# Editing a nanobody against a HEPN domain-containing protein

Target, a HEPN domain-containing protein from a marine sediment metagenome: MMVDNNKNEFNRWFSQAKHDYKVAKDNLDLKNYDWVCFQSQQSTEKALKAFLFLKGERGLITHSIFNLLNFCKKIEPDFSKLSKIKKLDQYYIAARYPNGLPDNIPCEYYSREDAEECLNYAGQTISLIENLTK

Starting nanobody binder: DVQLQASGGGSVQAGGSLRLSCVASQNIDDDFIVGWYRQVPGSQRERVALIFARNTRYAGSVEGRFTISRDNAKNSIYLQMNNLKPEDSAVYYCRAAGYDEYWGQGTQVTVSS

Numbering is sequential along each chain. All structures and outcomes came from computation, and no binding was measured.

The site spanned helices and loops of the target. The binder's CDR1 faced helical residues from K86 to A94. Its CDR2 lay against Q90, Y91, I105 and Y109 and reached E117, while CDR3 and the framework met loops around S64, Y97 and D103. Each round edited the parent sequence, the best design up to that point.

## Round 1: F52→A + Y99→L

Following F52→A + Y99→L, the binder was predicted to bind far less tightly, and could not be placed reliably on the target. In CDR2, F52 had nestled among target Q90, Y91, A94, I105, Y109 and Y110. In CDR3, Y99 had touched target H63 and S64 and hydrogen-bonded to the H63 backbone. Losing either aromatic ring could have been responsible.

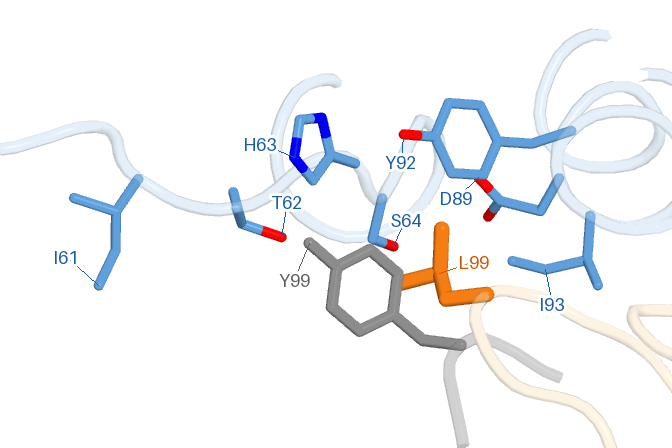
Y99→L near target H63, S64 and D89, with the old side chain gray, the new one orange and target residues blue. Each close-up shows one of several predicted models, with close polar atoms joined by dashes; the text goes by what most predictions agree on, which may be fewer bonds.

## Round 2: I33→S + N55→H

Once I33→S + N55→H was introduced, the modelled interaction strengthened. In CDR1, I33 had rested against target Q90, I93 and A94, whereas serine only grazed Q90. In CDR2, histidine turned a marginal contact into a hydrogen bond with target D114. Binder Y99 also exchanged its bond to the H63 backbone for a backbone bond with D89. The new polar contacts may have outweighed the lost packing. Both edits entered the parent sequence.

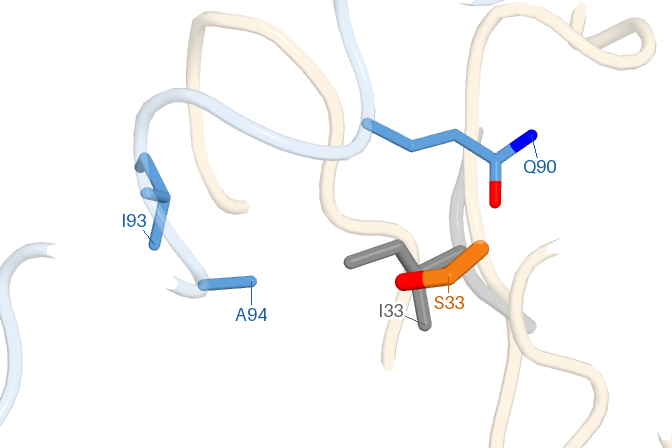
I33→S beside target Q90, I93 and A94.

## Round 3: D31→E + D100→S

With D31→E + D100→S, predicted binding improved over the parent sequence. Binder D31 had touched target K86 but lay close to the like-charged D89. Glutamate, one carbon longer, formed a salt bridge with K86, avoided that repulsion and gained a backbone bond with Q90. Position 100 in CDR3 brushed target I93 as either residue, and binder Y99 lost its backbone bond with D89. The contacts pointed to E31, although it was not tested alone. Both edits were carried forward.

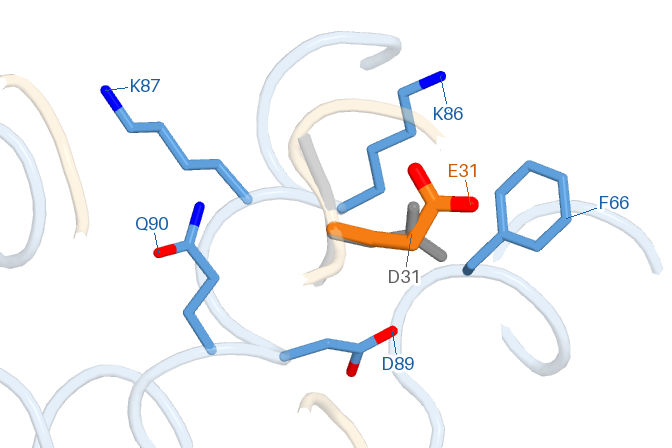
D31→E near target K86, D89 and Q90.

## Round 4: F52→G + R95→I

When F52→G + R95→I was introduced, predicted binding was greatly weakened, and no dependable complex emerged. Glycine removed the ring that had lain against target Y91, A94, I105 and Y110. Isoleucine could not replace the salt bridge from R95, in CDR3, to target D103. This second failure involving F52 suggested that its hydrophobic patch needed filling.

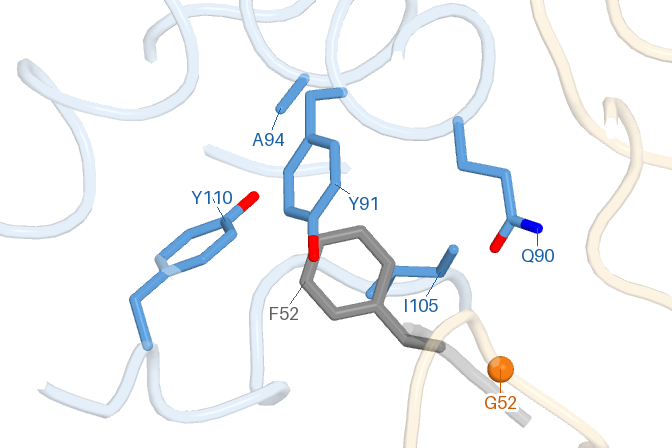
F52→G among target Y91, A94, I105 and Y110.

## Round 5: S33→G + S100→H

Predicted affinity for S33→G + S100→H was severely compromised. Glycine loosened the contact that S33 had by then made with target Q90, while histidine, like serine, only skimmed I93. Binder E31 lost its backbone bond with Q90, and L50 and A53 lost contact with target Y109 and Y91, respectively. Glycine may have made CDR1 too flexible, but the small local changes did not explain so large a drop.

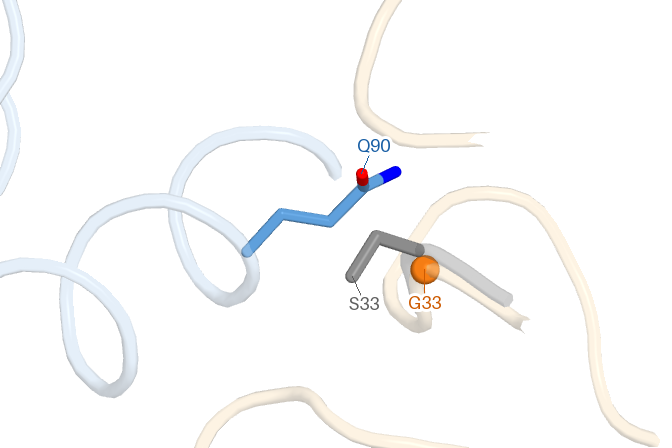
S33→G beside target Q90.

## Round 6: A53→K + R57→E

Bearing A53→K + R57→E in CDR2, the binder was expected to bind much less strongly. A53 had sat against target Y91, its backbone bonded to Q90. Lysine gave up that bond for a hydrogen bond to Y91 and a salt bridge with D114. E57 hydrogen-bonded to target Y109, which arginine had leaned on, and touched P106. However, the binder shifted, breaking its D29 salt bridge to K86 and its D30 backbone bond to Q90. The new contacts apparently could not repay the disruption of CDR1.

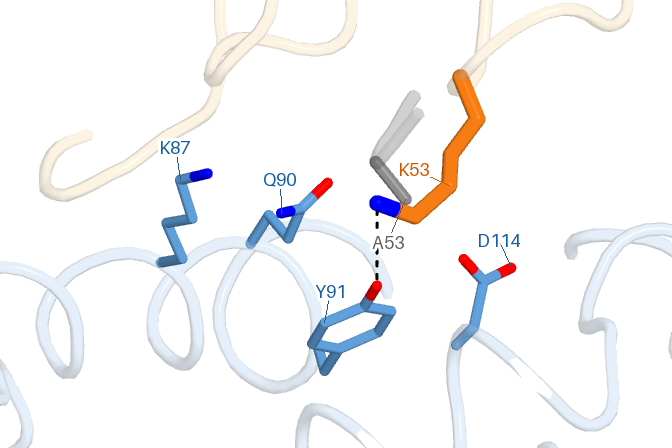
A53→K near target Q90, Y91 and D114.

## Round 7: E31→G + A53→Y

Following E31→G + A53→Y, predicted binding was far weaker, with no trustworthy placement. Glycine removed the carboxylate that had paired with target K86. Tyrosine put a large ring where alanine had fitted against target Q90 and Y91. Lost attraction and crowding were both plausible causes.

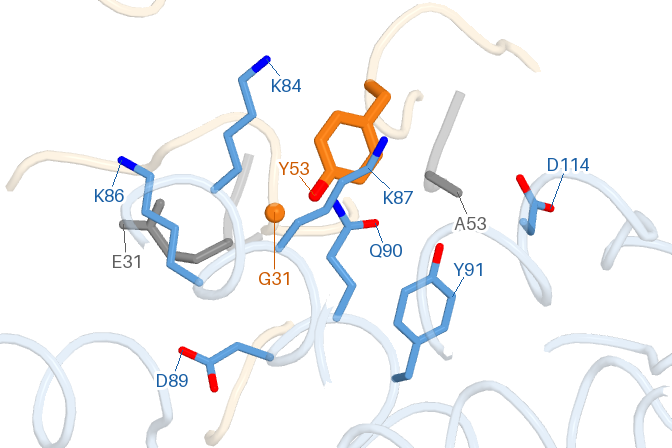
E31→G + A53→Y laid onto the earlier design's pose, near target K86, Q90 and Y91.

## Round 8: G98→L + Y99→F

Once G98→L + Y99→F was introduced into CDR3, the modelled interaction weakened sharply and its geometry became uncertain. G98 had made a backbone hydrogen bond with target I93, and Y99 had rested against S64 and D89. Leucine may have obstructed the close backbone approach that glycine allows, while phenylalanine lacked a hydroxyl suited to those polar neighbours.

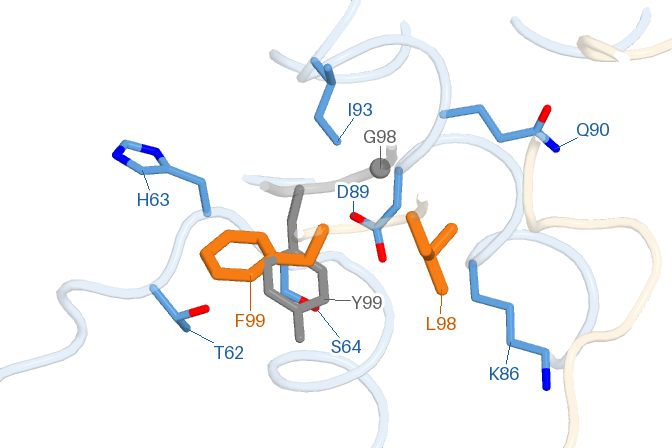
G98→L + Y99→F near target S64, D89 and I93.

## Round 9: E31→D + A53→H

With E31→D + A53→H, computed binding deteriorated greatly, leaving no reliable arrangement. Aspartate shortened the side chain that had reached target K86, and histidine added bulk beside Q90 and Y91. Earlier designs had docked with D31, so crowding at position 53 was the likelier cause, consistent with the lysine and tyrosine variants.

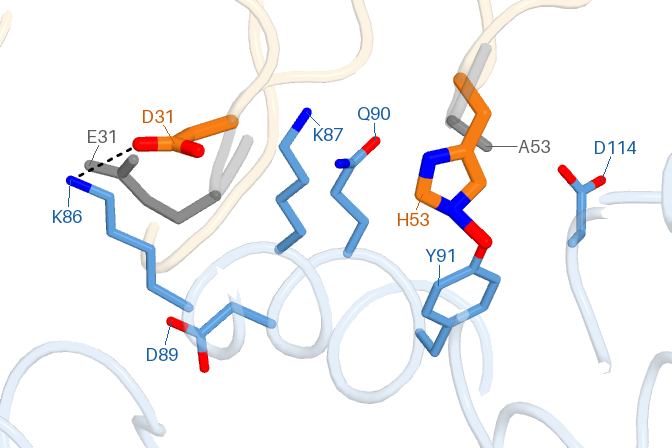
E31→D + A53→H near target K86, Q90 and Y91.

## Round 10: E31→N + R57→I

When E31→N + R57→I was introduced, predicted binding was weakened. Neutral asparagine touched target K86 and D89 but kept neither the salt bridge to K86 nor the backbone bond with Q90. Isoleucine retained arginine's contact with target Y109, although binder L50, F52 and A53 each lost some packing. The missing charge at position 31 offered the simplest explanation, without excluding a cost from I57.

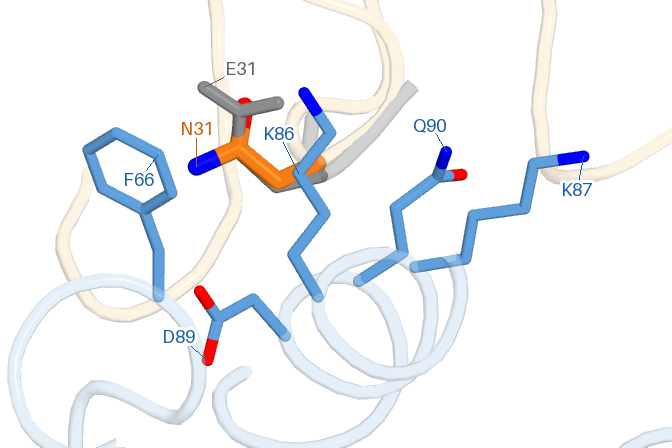
E31→N near target K86, D89 and Q90.

## Round 11: D30→T + F52→M

Predicted affinity for D30→T + F52→M fell steeply. In CDR1, threonine preserved aspartate's contact with target K87 and its backbone bond to Q90. Methionine still reached target I105 and Y110 but no longer Y91 or A94, and binder A53 also lost Y91. A flexible hydrophobic chain seemed unable to span the patch as the flat ring had.

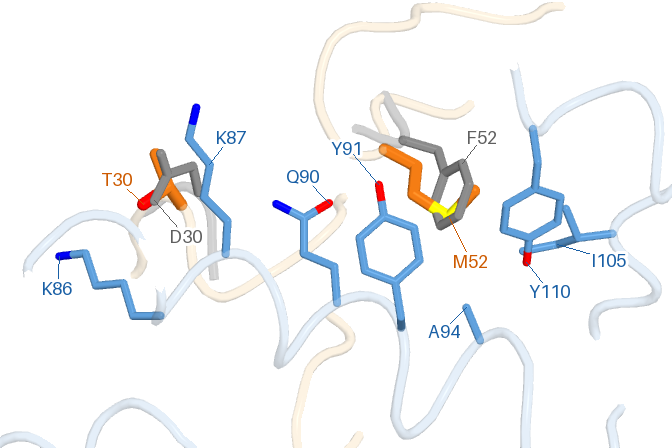
D30→T + F52→M near target K87, Y91, I105 and Y110.

## Round 12: D30→E + R95→N

Bearing D30→E + R95→N, the binder was predicted to bind with about unchanged strength, and the parent sequence was retained. E30 kept the contacts with target K87 and Q90. N95 lost the salt bridge to target D103 and found no lasting replacement. That bridge therefore appeared dispensable, which pointed further toward F52→G as the main problem in round 4.

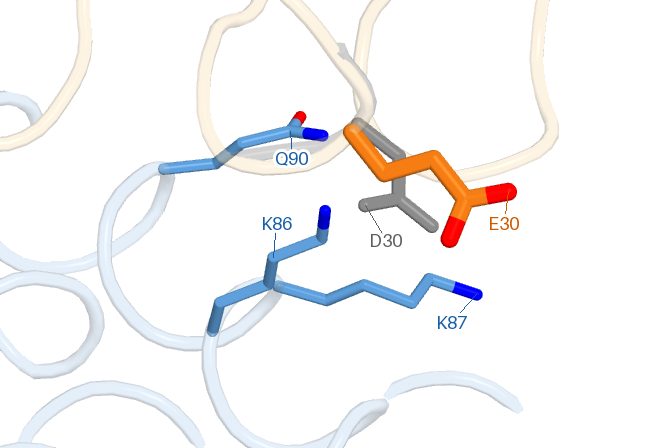
D30→E beside target K86, K87 and Q90.

## Round 13: F32→Y + R95→Y

Following F32→Y + R95→Y, the binder was expected to bind less tightly. Position 32 in CDR1 only grazed target Q90 with either ring. Y95 made no persistent target contact, and binder Y99 lost its contact with D89 and E101 its hydrogen bond to Y97. Since asparagine had been tolerated without the D103 bridge, tyrosine's bulk at 95 or the added hydroxyl at 32 was the more probable cause.

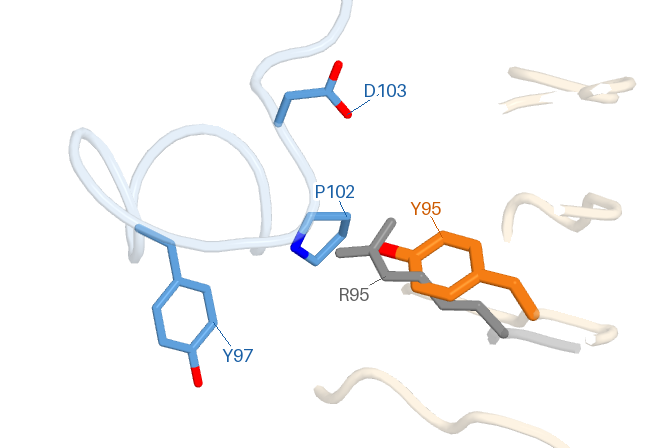
R95→Y near target Y97, P102 and D103.

## Round 14: S33→Y + F52→S

Once S33→Y + F52→S was introduced, the modelled interaction became much weaker, and no credible complex was obtained. Tyrosine may have crowded target Q90, which S33 had touched. Serine at 52 was small and polar, a poor match for the surface formed by target Y91, A94, I105 and Y110.

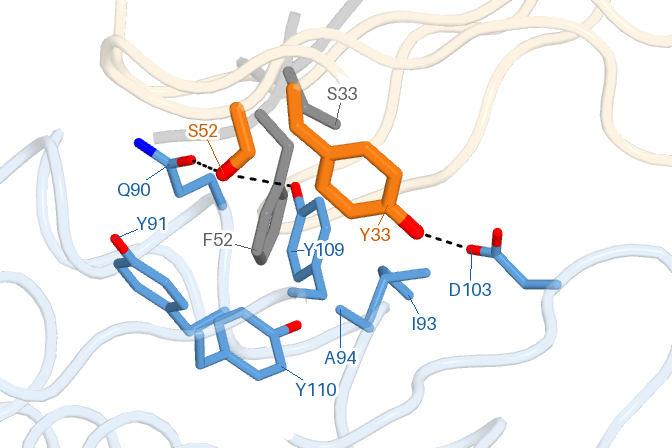
S33→Y + F52→S near target Q90, Y91, A94 and Y110.

## Round 15: D29→E + D30→E

With D29→E + D30→E, predicted binding held roughly steady, and neither edit was adopted. E29 kept the salt bridge to target K86, though with less packing. E30 again preserved the K87 contact and the backbone bond to Q90. Either acid seemed to suit these CDR1 positions, perhaps because the target's flexible lysines could adjust.

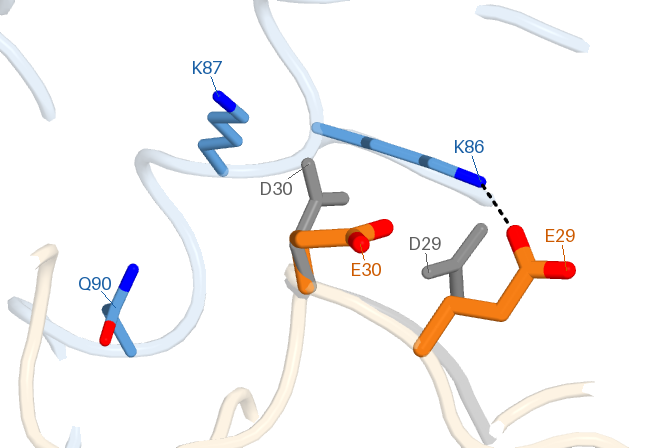
D29→E + D30→E near target K86, K87 and Q90.

## Round 16: R54→Y + R57→L

When R54→Y + R57→L was introduced, predicted binding was greatly reduced. In CDR2, R54 had formed salt bridges with target D114 and E117 despite lying near the positive K87. Tyrosine replaced these with hydrogen bonds to K87 and E117. Leucine still touched target Y109, but binder L50 lost that contact, as it had with I57. Neutral hydrogen bonds probably substituted poorly for charge pairing, although L57 may have contributed.

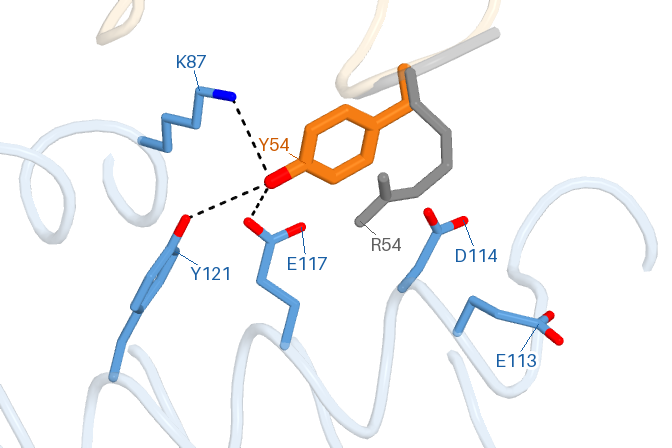
R54→Y near target K87, D114 and E117.

## Final design

The best design came from round 3 and carried D31→E + I33→S + N55→H + D100→S. It was predicted to bind far better than the starting nanobody, with moderate confidence in the modelled interface.

Final sequence: DVQLQASGGGSVQAGGSLRLSCVASQNIDDEFSVGWYRQVPGSQRERVALIFARHTRYAGSVEGRFTISRDNAKNSIYLQMNNLKPEDSAVYYCRAAGYSEYWGQGTQVTVSS

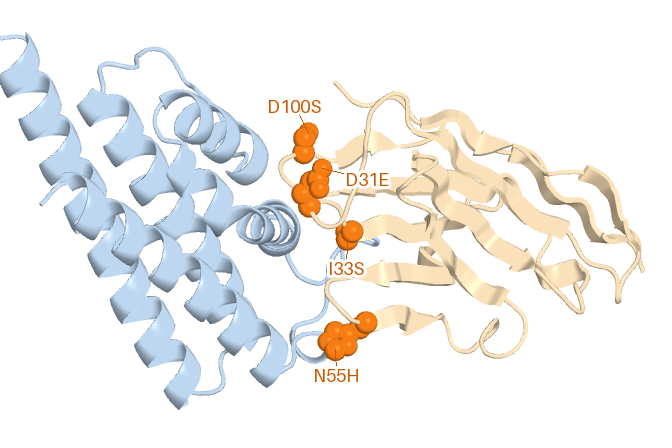
The final complex, with the target pale blue, the binder pale orange and side chains changed from the start as orange spheres.

## What the predictions favored

Because edits came in pairs, individual preferences remained inferences. The predictions favored an aromatic ring at binder position 52, covering target Y91, A94, I105 and Y110, beside a small residue at 53. Every variant that replaced F52 or enlarged A53 fared much worse.

Around this core, they favored complementary charges: an acid at binder 29 and glutamate at 31 facing target K86, arginine at 54 facing D114 and E117, and histidine at 55 bonding to D114. Serine at 33, arginine at 57, glycine at 98 and tyrosine at 99 were best retained, while position 30 accepted either acid and 95 tolerated asparagine.

The models argued against removing the charges at 31 and 54, placing glycine or tyrosine at 33, and gaining new contacts at the expense of the backbone bonds from binder positions 30, 31 and 53 to target Q90.